# Reshaping a nanobody against a Cohnella anti-anti-sigma factor

A leucine sits in a surface loop of the anti-anti-sigma factor from Cohnella, offering a greasy side chain in a neighborhood of glycines and alanines. That patch was the target for a nanobody, edited by a script that made each set of swaps on the parent sequence, meaning the best design so far. Every structure and outcome here reflects a computed view of the interface, and none was measured at the bench.

Target sequence: MKCDIRREDGTVTVVLSGRIGVAEAVELRHRLFPELTAGILGVLLRMDEVADLDSSGLGLLLALRNLSADIGATFEIKNAGAWLGPKLGAVGLASR

Starting nanobody: QVQLQESGGGLVQAGGSLRLSCTTSGFTFSNPKDSWFRQAPGEEREFVGAIFLRDGSEDYADSVKGRFTISRDNAKNTFYLQMNSLKTEDTAVYYCARTALPKGFPNYLVWGQGTQVTVSS

A model of the two together, with the target as the first chain:
């Protein structure tokens, strides 16, 4: 699993790749949650290189959306592939 | 559509004070926070401070803590940035920003047009 984090104009862009299971979700929480401070206006996840995502990974995405809402930031997932889009939709997460 | 308009920028001497206003228009059901950012020439836009609707808590960039204060006047649909003890390093275009959370719609980010603040030595 790889995670690249960039910040520009109050937007945090996170590029995720590989498999996201239990251990990866814990690691991502520790790396990402400190980046989501009052100065953040938007969170953008790019997931086109994510190869696998289980329920722990979905739980992380929901937690990120909830934290984004708490700090008043937009939350968006881009480039979910054909296999991932339905999983996101099933838990109320949209991708574009 | 939510719209934001800054005012109150200008030229001020170092050590002086200035108050910026951000007048909001358009309707939304929720606005979780109001924010100020600034951009100096050749630099990226940087966070200055924010005030949260829920509890009125405030957060500021380290470079402005103790000198700048955000406040709101909901009756006037306006929020403010009071800038005290200004330094030449505070010279920038100042932007207000708001995340709009309309009920039943995706949230979106709104920026104002910017107002110039110039601090001379």
């Amino acid at each position: 699993m790889k995670c690249d984090i960039r910040r520009e104009d109050g937007t945090v862009t996170v590029v995720l790749s590989g498999r996201i299971g239990v251990a990866e979700a814990v690691e991502l929480r520790h790396r990402l949650f400190p980046e989501l401070t009052a100065g953040i206006l938007g969170v953008l996840l790019r997931m086109d290189e994510v190869a696998d995502l289980d329920s722990s990974g979905l739980g992380l995405l929901l937690a990120l959306r909830n934290l984004s809402a708490d700090i008043g930031a937009t939350f968006e997932i881009k480039n979910a592939g054909a296999w991932l889009g339905p999983k996101l939709g099933a838990v109320g997460l949209a991708s574009r | 559509q939510v719209q934001l308009q800054e005012s109150g920028g200008g030229l001020v001497q170092a050590g002086g004070s200035l108050r910026l206003s951000c007048t909001t228009s358009g309707f939304t059901f929720s606005n979780p926070k109001d924010s100020w950012f600034r951009q100096a020439p050749g630099e990226e836009r940087e966070f200055v401070g924010a005030i949260f609707l829920r509890d009125g808590s405030e957060d500021y960039a380290d470079s402005v803590k103790g000198r700048f204060t955000i406040s709101r006047d909901n009756a006037k649909n306006t929020f403010y940035l009071q800038m005290n003890s200004l330094k030449t390093e505070d010279t920038a275009v100042y932007y207000c920003a708001r995340t709009a959370l309309p009920k039943g719609f995706p949230n979106y980010l709104v920026w104002g047009q910017g107002t110039q603040v110039t601090v001379s030595s």

Numbering runs sequentially along each chain rather than following an antibody scheme. In the starting model, that leucine, target L41, lay against binder F37, L109 and W111. Binder F47, F52 and D59 gathered around target A38, while binder K33 reached the target's backbone.

## Trial 1: K33A, F52E, A97G, N107S

Binder K33 hydrogen bonded to the backbone of target A38, I40 and I71. F52 rested on target A38 and I71, A97 grazed L41, and N107 met T74. The binder bearing these swaps was predicted to engage the target far less tightly than the parent sequence. No reliable pose emerged, perhaps because hydrogen bonds and aromatic packing were removed together.

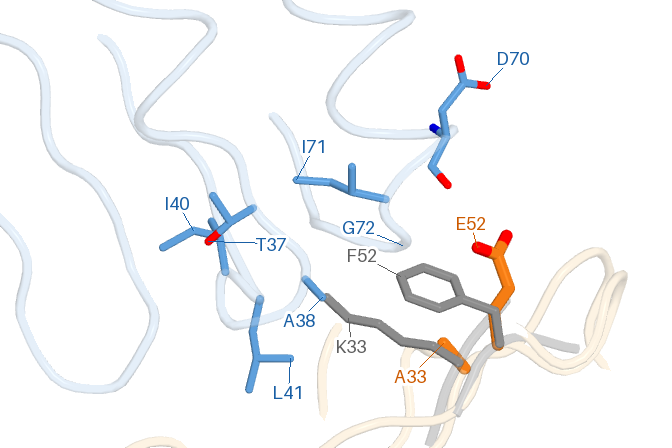
K33A and F52E overlaid on the parent's pose near target A38, I40 and I71, with old side chains gray, new ones orange and target residues blue. These views use one predicted model apiece and draw its polar contacts as dashes; a bond that most other predictions lack is treated as absent in the text.

## Trial 2: K33L, A97L

Leucines replaced the binder's backbone-bonding K33 and its A97, at the edge of target L41. With both in place, predicted affinity fell, and the binder's placement became uncertain. Leucine keeps much of lysine's greasy bulk but lacks its hydrogen-bonding tip, a plausible cost.

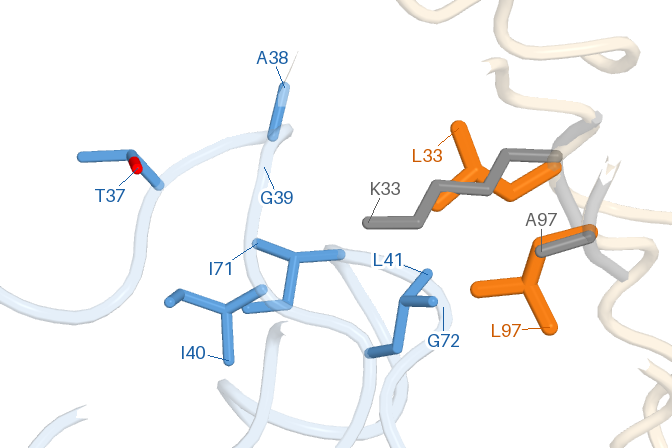
K33L and A97L overlaid on the parent's pose near target A38, L41 and I71.

## Trial 3: K33N, F52M, T99E, L109E

Besides K33 and F52, this trial changed binder T99, which bonded to the backbone of target G72, and L109, which leaned on L41. The set greatly weakened the modelled interaction and left no dependable pose. Two carboxylates near a leucine were probably a poor match, though no swap was isolated.

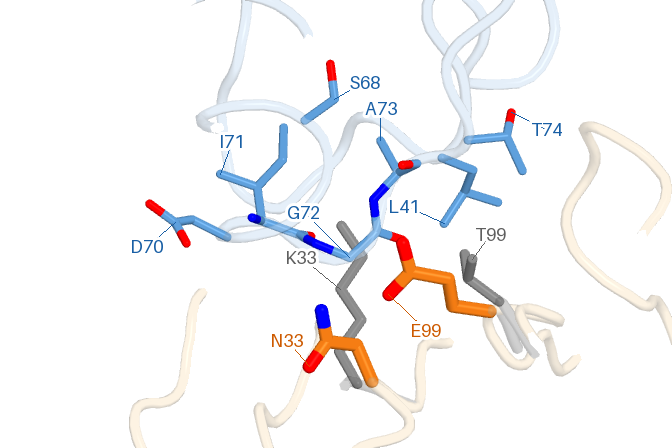
K33N and T99E overlaid on the parent's pose near target L41, I71 and G72.

## Trial 4: K33N, A97M

Binder K33, which bridged two stretches of target backbone, became asparagine, and A97 beside target L41 became methionine. The variant was expected to bind far less avidly than the parent sequence. It could not be placed with confidence. Asparagine can donate hydrogen bonds, but may be too short to reach lysine's partners.

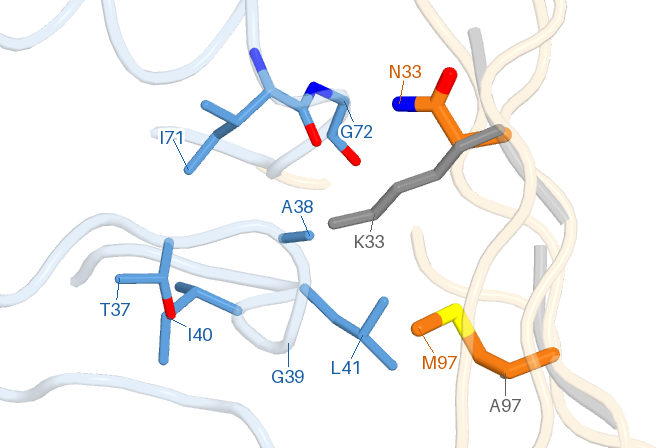
K33N and A97M overlaid on the parent's pose near target I40, L41 and I71.

## Trial 5: S35V

Binder S35, in CDR1, only brushed target L41. The binder bearing S35V engaged the target far less tightly in the prediction, with no settled pose. So faint a contact does not explain the loss. The position may need serine's hydroxyl or lack room for a branched side chain.

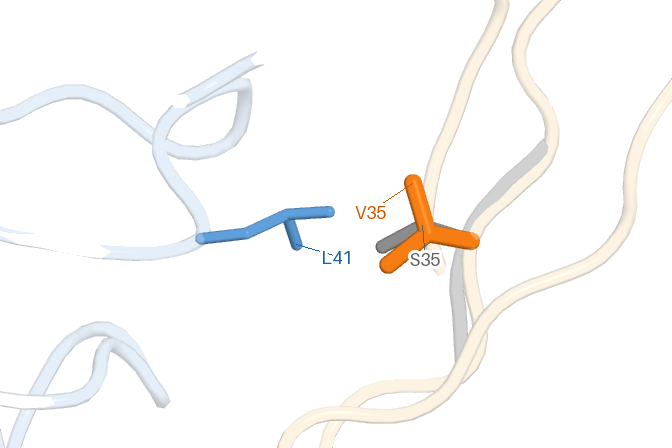
S35V overlaid on the parent's pose beside target L41.

## Trial 6: P32E, L109Y

Binder P32 lay against target G72, and L109 against L41. When glutamate and tyrosine went in, computed affinity fell sharply. No trustworthy structure resulted. Tyrosine might have crowded L41, but the new charge could also have been responsible.

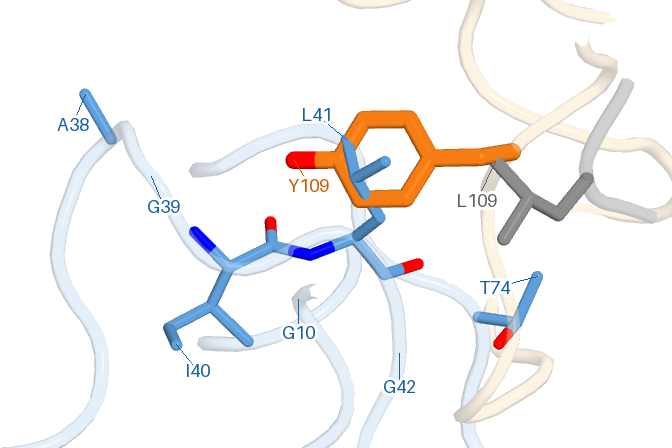
L109Y overlaid on the parent's pose near target L41, G42 and T74.

## Trial 7: P32K

Here the CDR1 proline over target G72 was changed alone, to lysine. The swap strengthened the predicted interaction and joined the parent sequence. K32 made no lasting target contact, while binder T99 gained packing with L41 and binder R45 lost its salt bridge to D9. The benefit may have been indirect, with the loop relaxing once the rigid proline was gone.

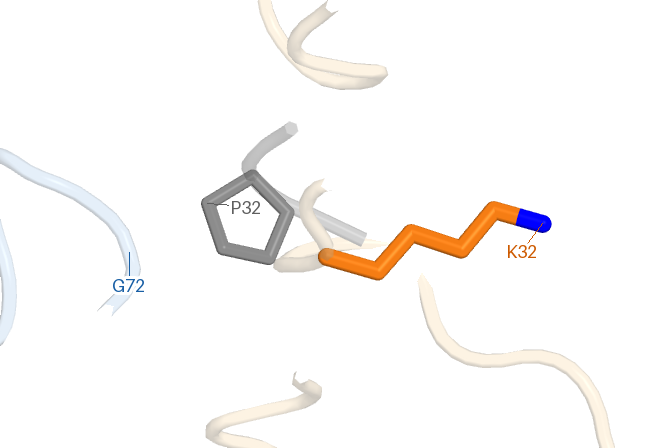
P32K beside target G72.

## Trial 8: T99V, L109I

In CDR3, T99 touched target L41 and bonded to the backbone of G72, while L109 also touched L41. The T99V, L109I variant was predicted to bind far more avidly than the parent sequence, and both swaps were carried forward.

V99 gave up the hydrogen bond and nestled against target L41 and T74, and I109 stayed on L41. Elsewhere, binder K32 bonded to the backbone of target A69 and R45 gained a backbone hydrogen bond with D9, although binder E44 came near the similarly charged E8. Valine resembles threonine with a methyl in place of the hydroxyl, so the pair probably gave the leucine a greasier, better-fitting surface. Neither swap can take the credit alone.

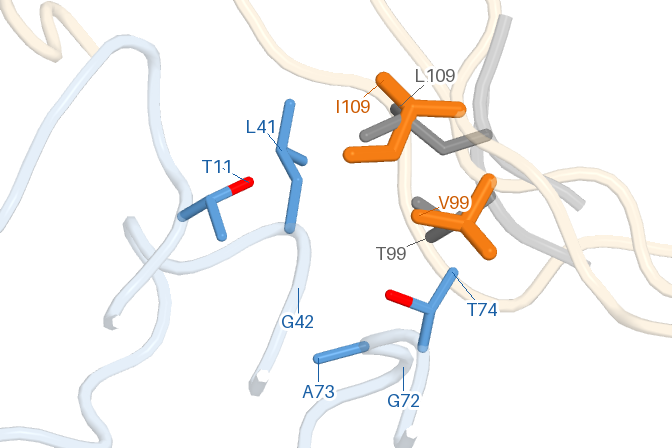
T99V and L109I near target L41, G72 and T74.

## Trial 9: K32F, V99T, Y108F, I109T

Binder K32 bonded to target A69, Y108 skimmed T74, and V99 and I109 flanked L41. The binder bearing all four swaps was predicted to hold the target far less tightly than the parent sequence. Its pose was unresolved. The threonines kept the branching but added hydroxyls, which likely suited L41 poorly.

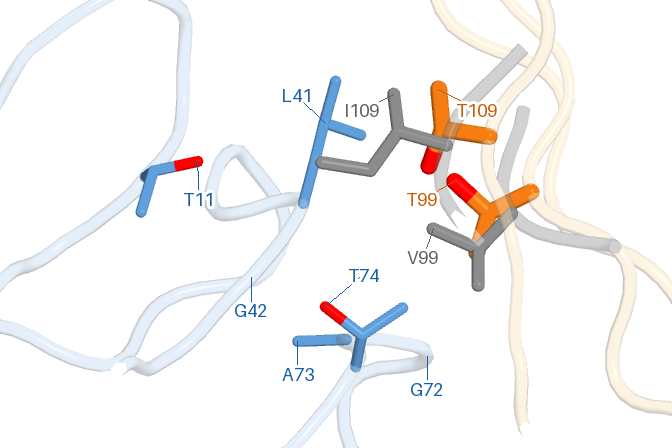
V99T and I109T near target L41 and T74.

## Trial 10: K32Y, K33Q

Both CDR1 lysines hydrogen bonded to target backbone, K32 at A69 and K33 at A38, I40 and I71. With tyrosine and glutamine there, predicted affinity dropped steeply, and no convincing pose remained. Neutral side chains may be weak substitutes for a positive charge among backbone carbonyl oxygens.

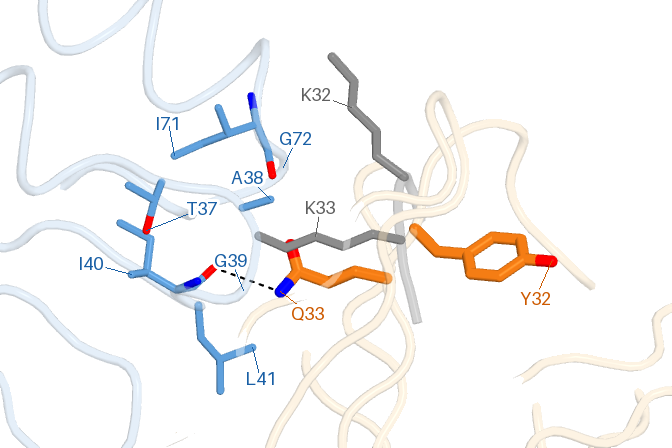
K32Y and K33Q near target A38, I40, I71 and G72.

## Trial 11: F52D, N107D

Binder F52 covered target A38 and I71, while N107 now only grazed T74. The two aspartates greatly weakened the computed interaction. D107 settled against T74, but D52 merely brushed target D70, and binder K32 and R45 lost their hydrogen bonds to A69 and D9. New bonds from binder R54 to the backbone of A69 and D70 apparently could not make up for these losses and the missing ring.

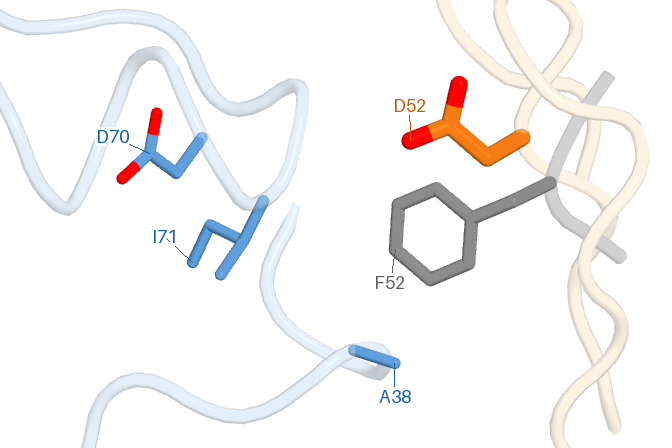
F52D near target A38, D70 and I71.

## Trial 12: K32S, S35D, D59M, V99L

Binder K32 reached target A69, S35 bordered L41, D59 rested on A38, and V99 met L41 and T74. This variant was expected to bind far less avidly than the parent sequence. It docked differently, with M59 on target A69, G72 and A73, and L99 on G39, I40 and L41. S32 and D35 found no steady partners. The shift suggests that the original fit no longer worked.

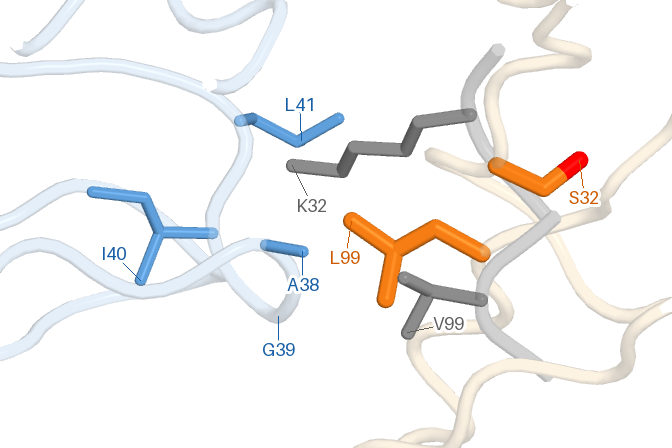
V99L and K32S with target A38 through L41, the parent overlaid on the variant's pose.

## Trial 13: F52W, D55S

In CDR2, F52 lay on target A38 and I71, and D55 had no regular contact. The binder bearing F52W and D55S was predicted to engage about as tightly as the parent sequence, which stayed unchanged. W52 kept the same partners, suggesting room for a larger ring. Binder N107 gained packing with T74, while K33 lost its packing with I71 and P106 lost its own with target R96.

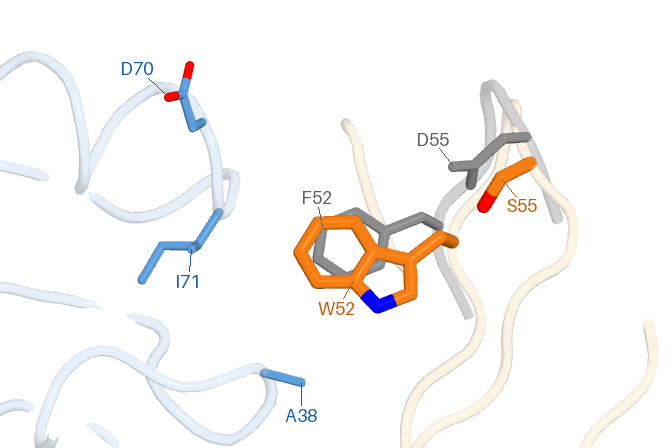
F52W and D55S with target A38, D70 and I71.

## Trial 14: K33L, P106N

Binder K33 bonded to the target's backbone, and P106 in CDR3 leaned on target R96. With leucine and asparagine in their places, modelled affinity fell a long way. There was no reliable pose to inspect, but losing lysine's charged tip was again a likely contributor.

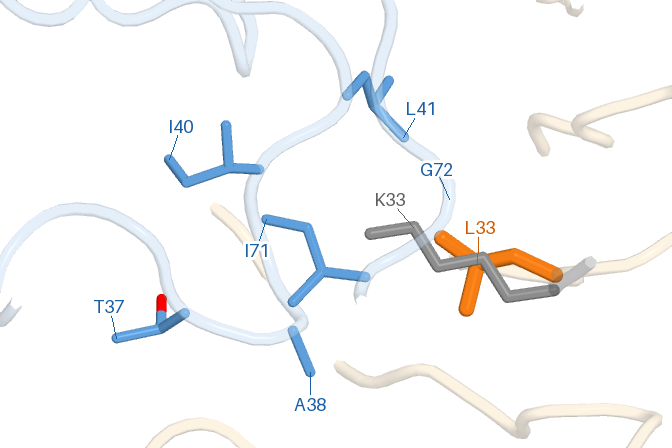
K33L overlaid on the parent's pose near target A38, I40 and I71.

## Trial 15: F52L, V99T, N107T, I109L

Binder F52 spanned target A38 and I71, N107 skimmed T74, and V99 and I109 held L41. These swaps, two of them returns to the starting residues, greatly weakened the predicted interaction. L52 reached only I71, T107 met T74, and L109 stayed on L41. T99 regained its bond to G72 and binder R54 formed a salt bridge with D70, while K32 lost its bond to A69. Close nonpolar fit seemed to matter more than the added polar contacts.

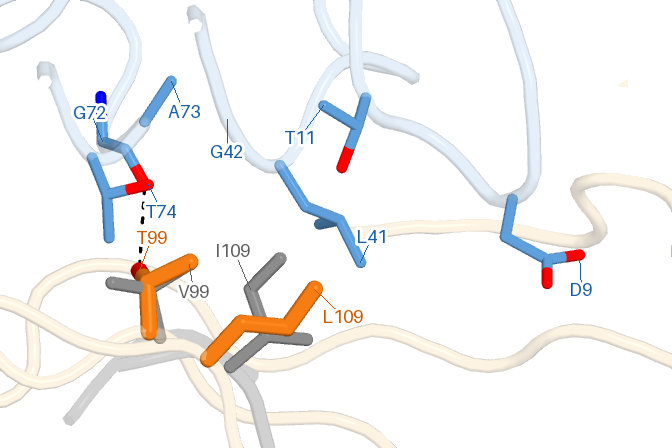
V99T and I109L near target L41, G72 and T74.

## Trial 16: K33S, A50K, A97Y, I109M

Along with K33 on the target's backbone and I109 on L41, this trial changed binder A50 and A97, which lightly touched A38 and L41, respectively. The variant was predicted to bind far less avidly than the parent sequence and had no clear pose. Replacing small alanines may have added crowding to the loss of K33.

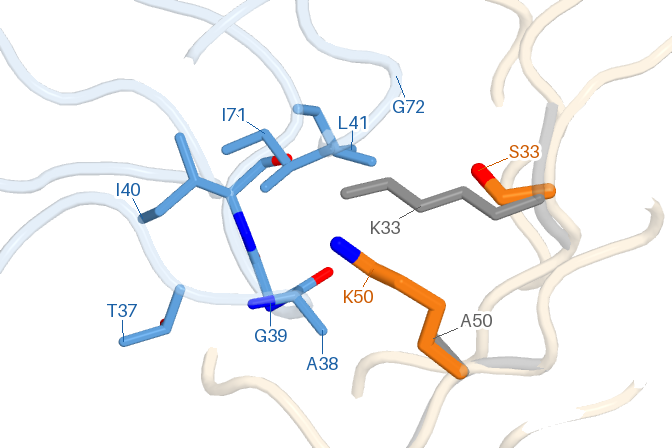
K33S and A50K overlaid on the parent's pose near target A38, I40 and I71.

## Trial 17: F105Q, P106R, N107P, I109P

In CDR3, F105 had no steady partner, P106 touched target R96, N107 grazed T74, and I109 pressed on L41. The binder bearing these swaps was modelled as engaging less tightly than the parent sequence. Q105 stayed free and P107 met T74. R106 formed a salt bridge with target E76 but sat near the positive R96, and P109 scarcely reached L41. Repulsion and thinner packing may have outweighed the gains.

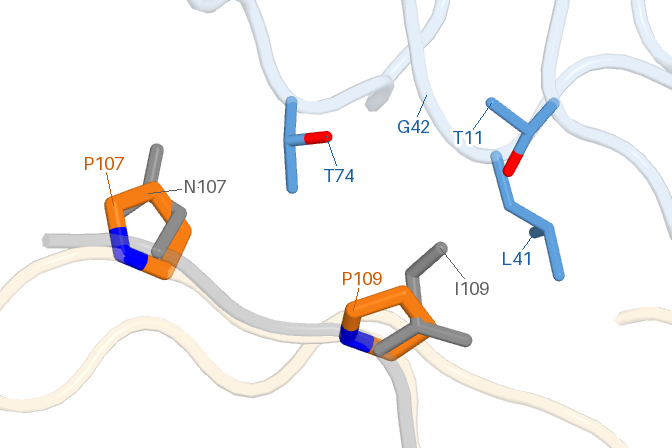
I109P and N107P near target L41 and T74.

## Trial 18: F52W, E58T, L101Y, N107P

Binder F52 covered target A38 and I71, N107 brushed T74, and neither E58 nor L101 made a lasting contact. When these swaps went in, predicted affinity rose, and all four were kept. W52 held the same partners, Y101 grazed target G72 and A73, P107 skimmed T74, and T58 had no steady partner. Binder K33 shifted its packing from I71 to G72.

These small changes do not clearly explain the gain. F52W had made little difference alongside D55S, so the other swaps or the combination may have mattered, perhaps by steadying CDR3.

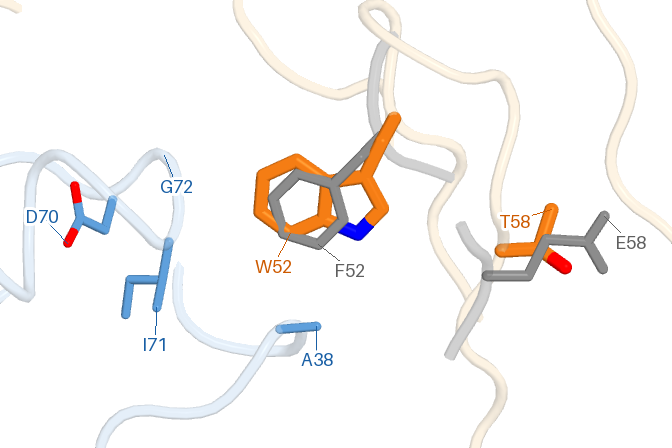
F52W and E58T with target A38, I71 and G72.

## The resulting design

The best design came from trial 18 and carried P32K, F52W, E58T, T99V, L101Y, N107P and L109I. It had a confidently modelled interface and was predicted to bind far better than the starting nanobody.

Final sequence: QVQLQESGGGLVQAGGSLRLSCTTSGFTFSNKKDSWFRQAPGEEREFVGAIWLRDGSTDYADSVKGRFTISRDNAKNTFYLQMNSLKTEDTAVYYCARVAYPKGFPPYIVWGQGTQVTVSS

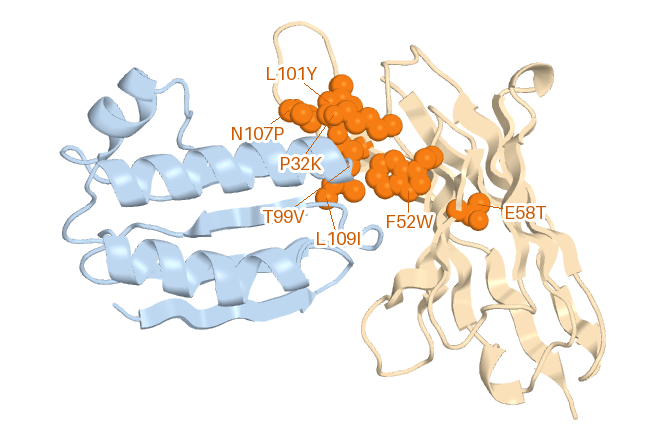
The whole final complex, with the target pale blue, the binder pale orange and side chains that differ from the start as orange spheres.

## What this target wants from a binder

The predictions favored a snug, nonpolar surround for target L41, built from binder F37, V99, I109 and W111. The valine and isoleucine pair brought the largest step forward, while variants with polar or charged replacements there fared poorly.

They also favored lysine at binder position 33, bonding to the backbone of target A38, I40 and I71. Every variant without it did worse, although it was never changed alone. Next door, lysine beat proline at 32. Position 52 seemed best served by phenylalanine or tryptophan lying across target A38 and I71, with binder F47 and D59 also on A38 and R45 pairing with target D9.

The models argued against valine in place of binder S35 and, less directly, against an acid at 52 or bulk at 50 and 97. New hydrogen bonds and salt bridges did not rescue designs that thinned the packing on target L41, A38 or I71.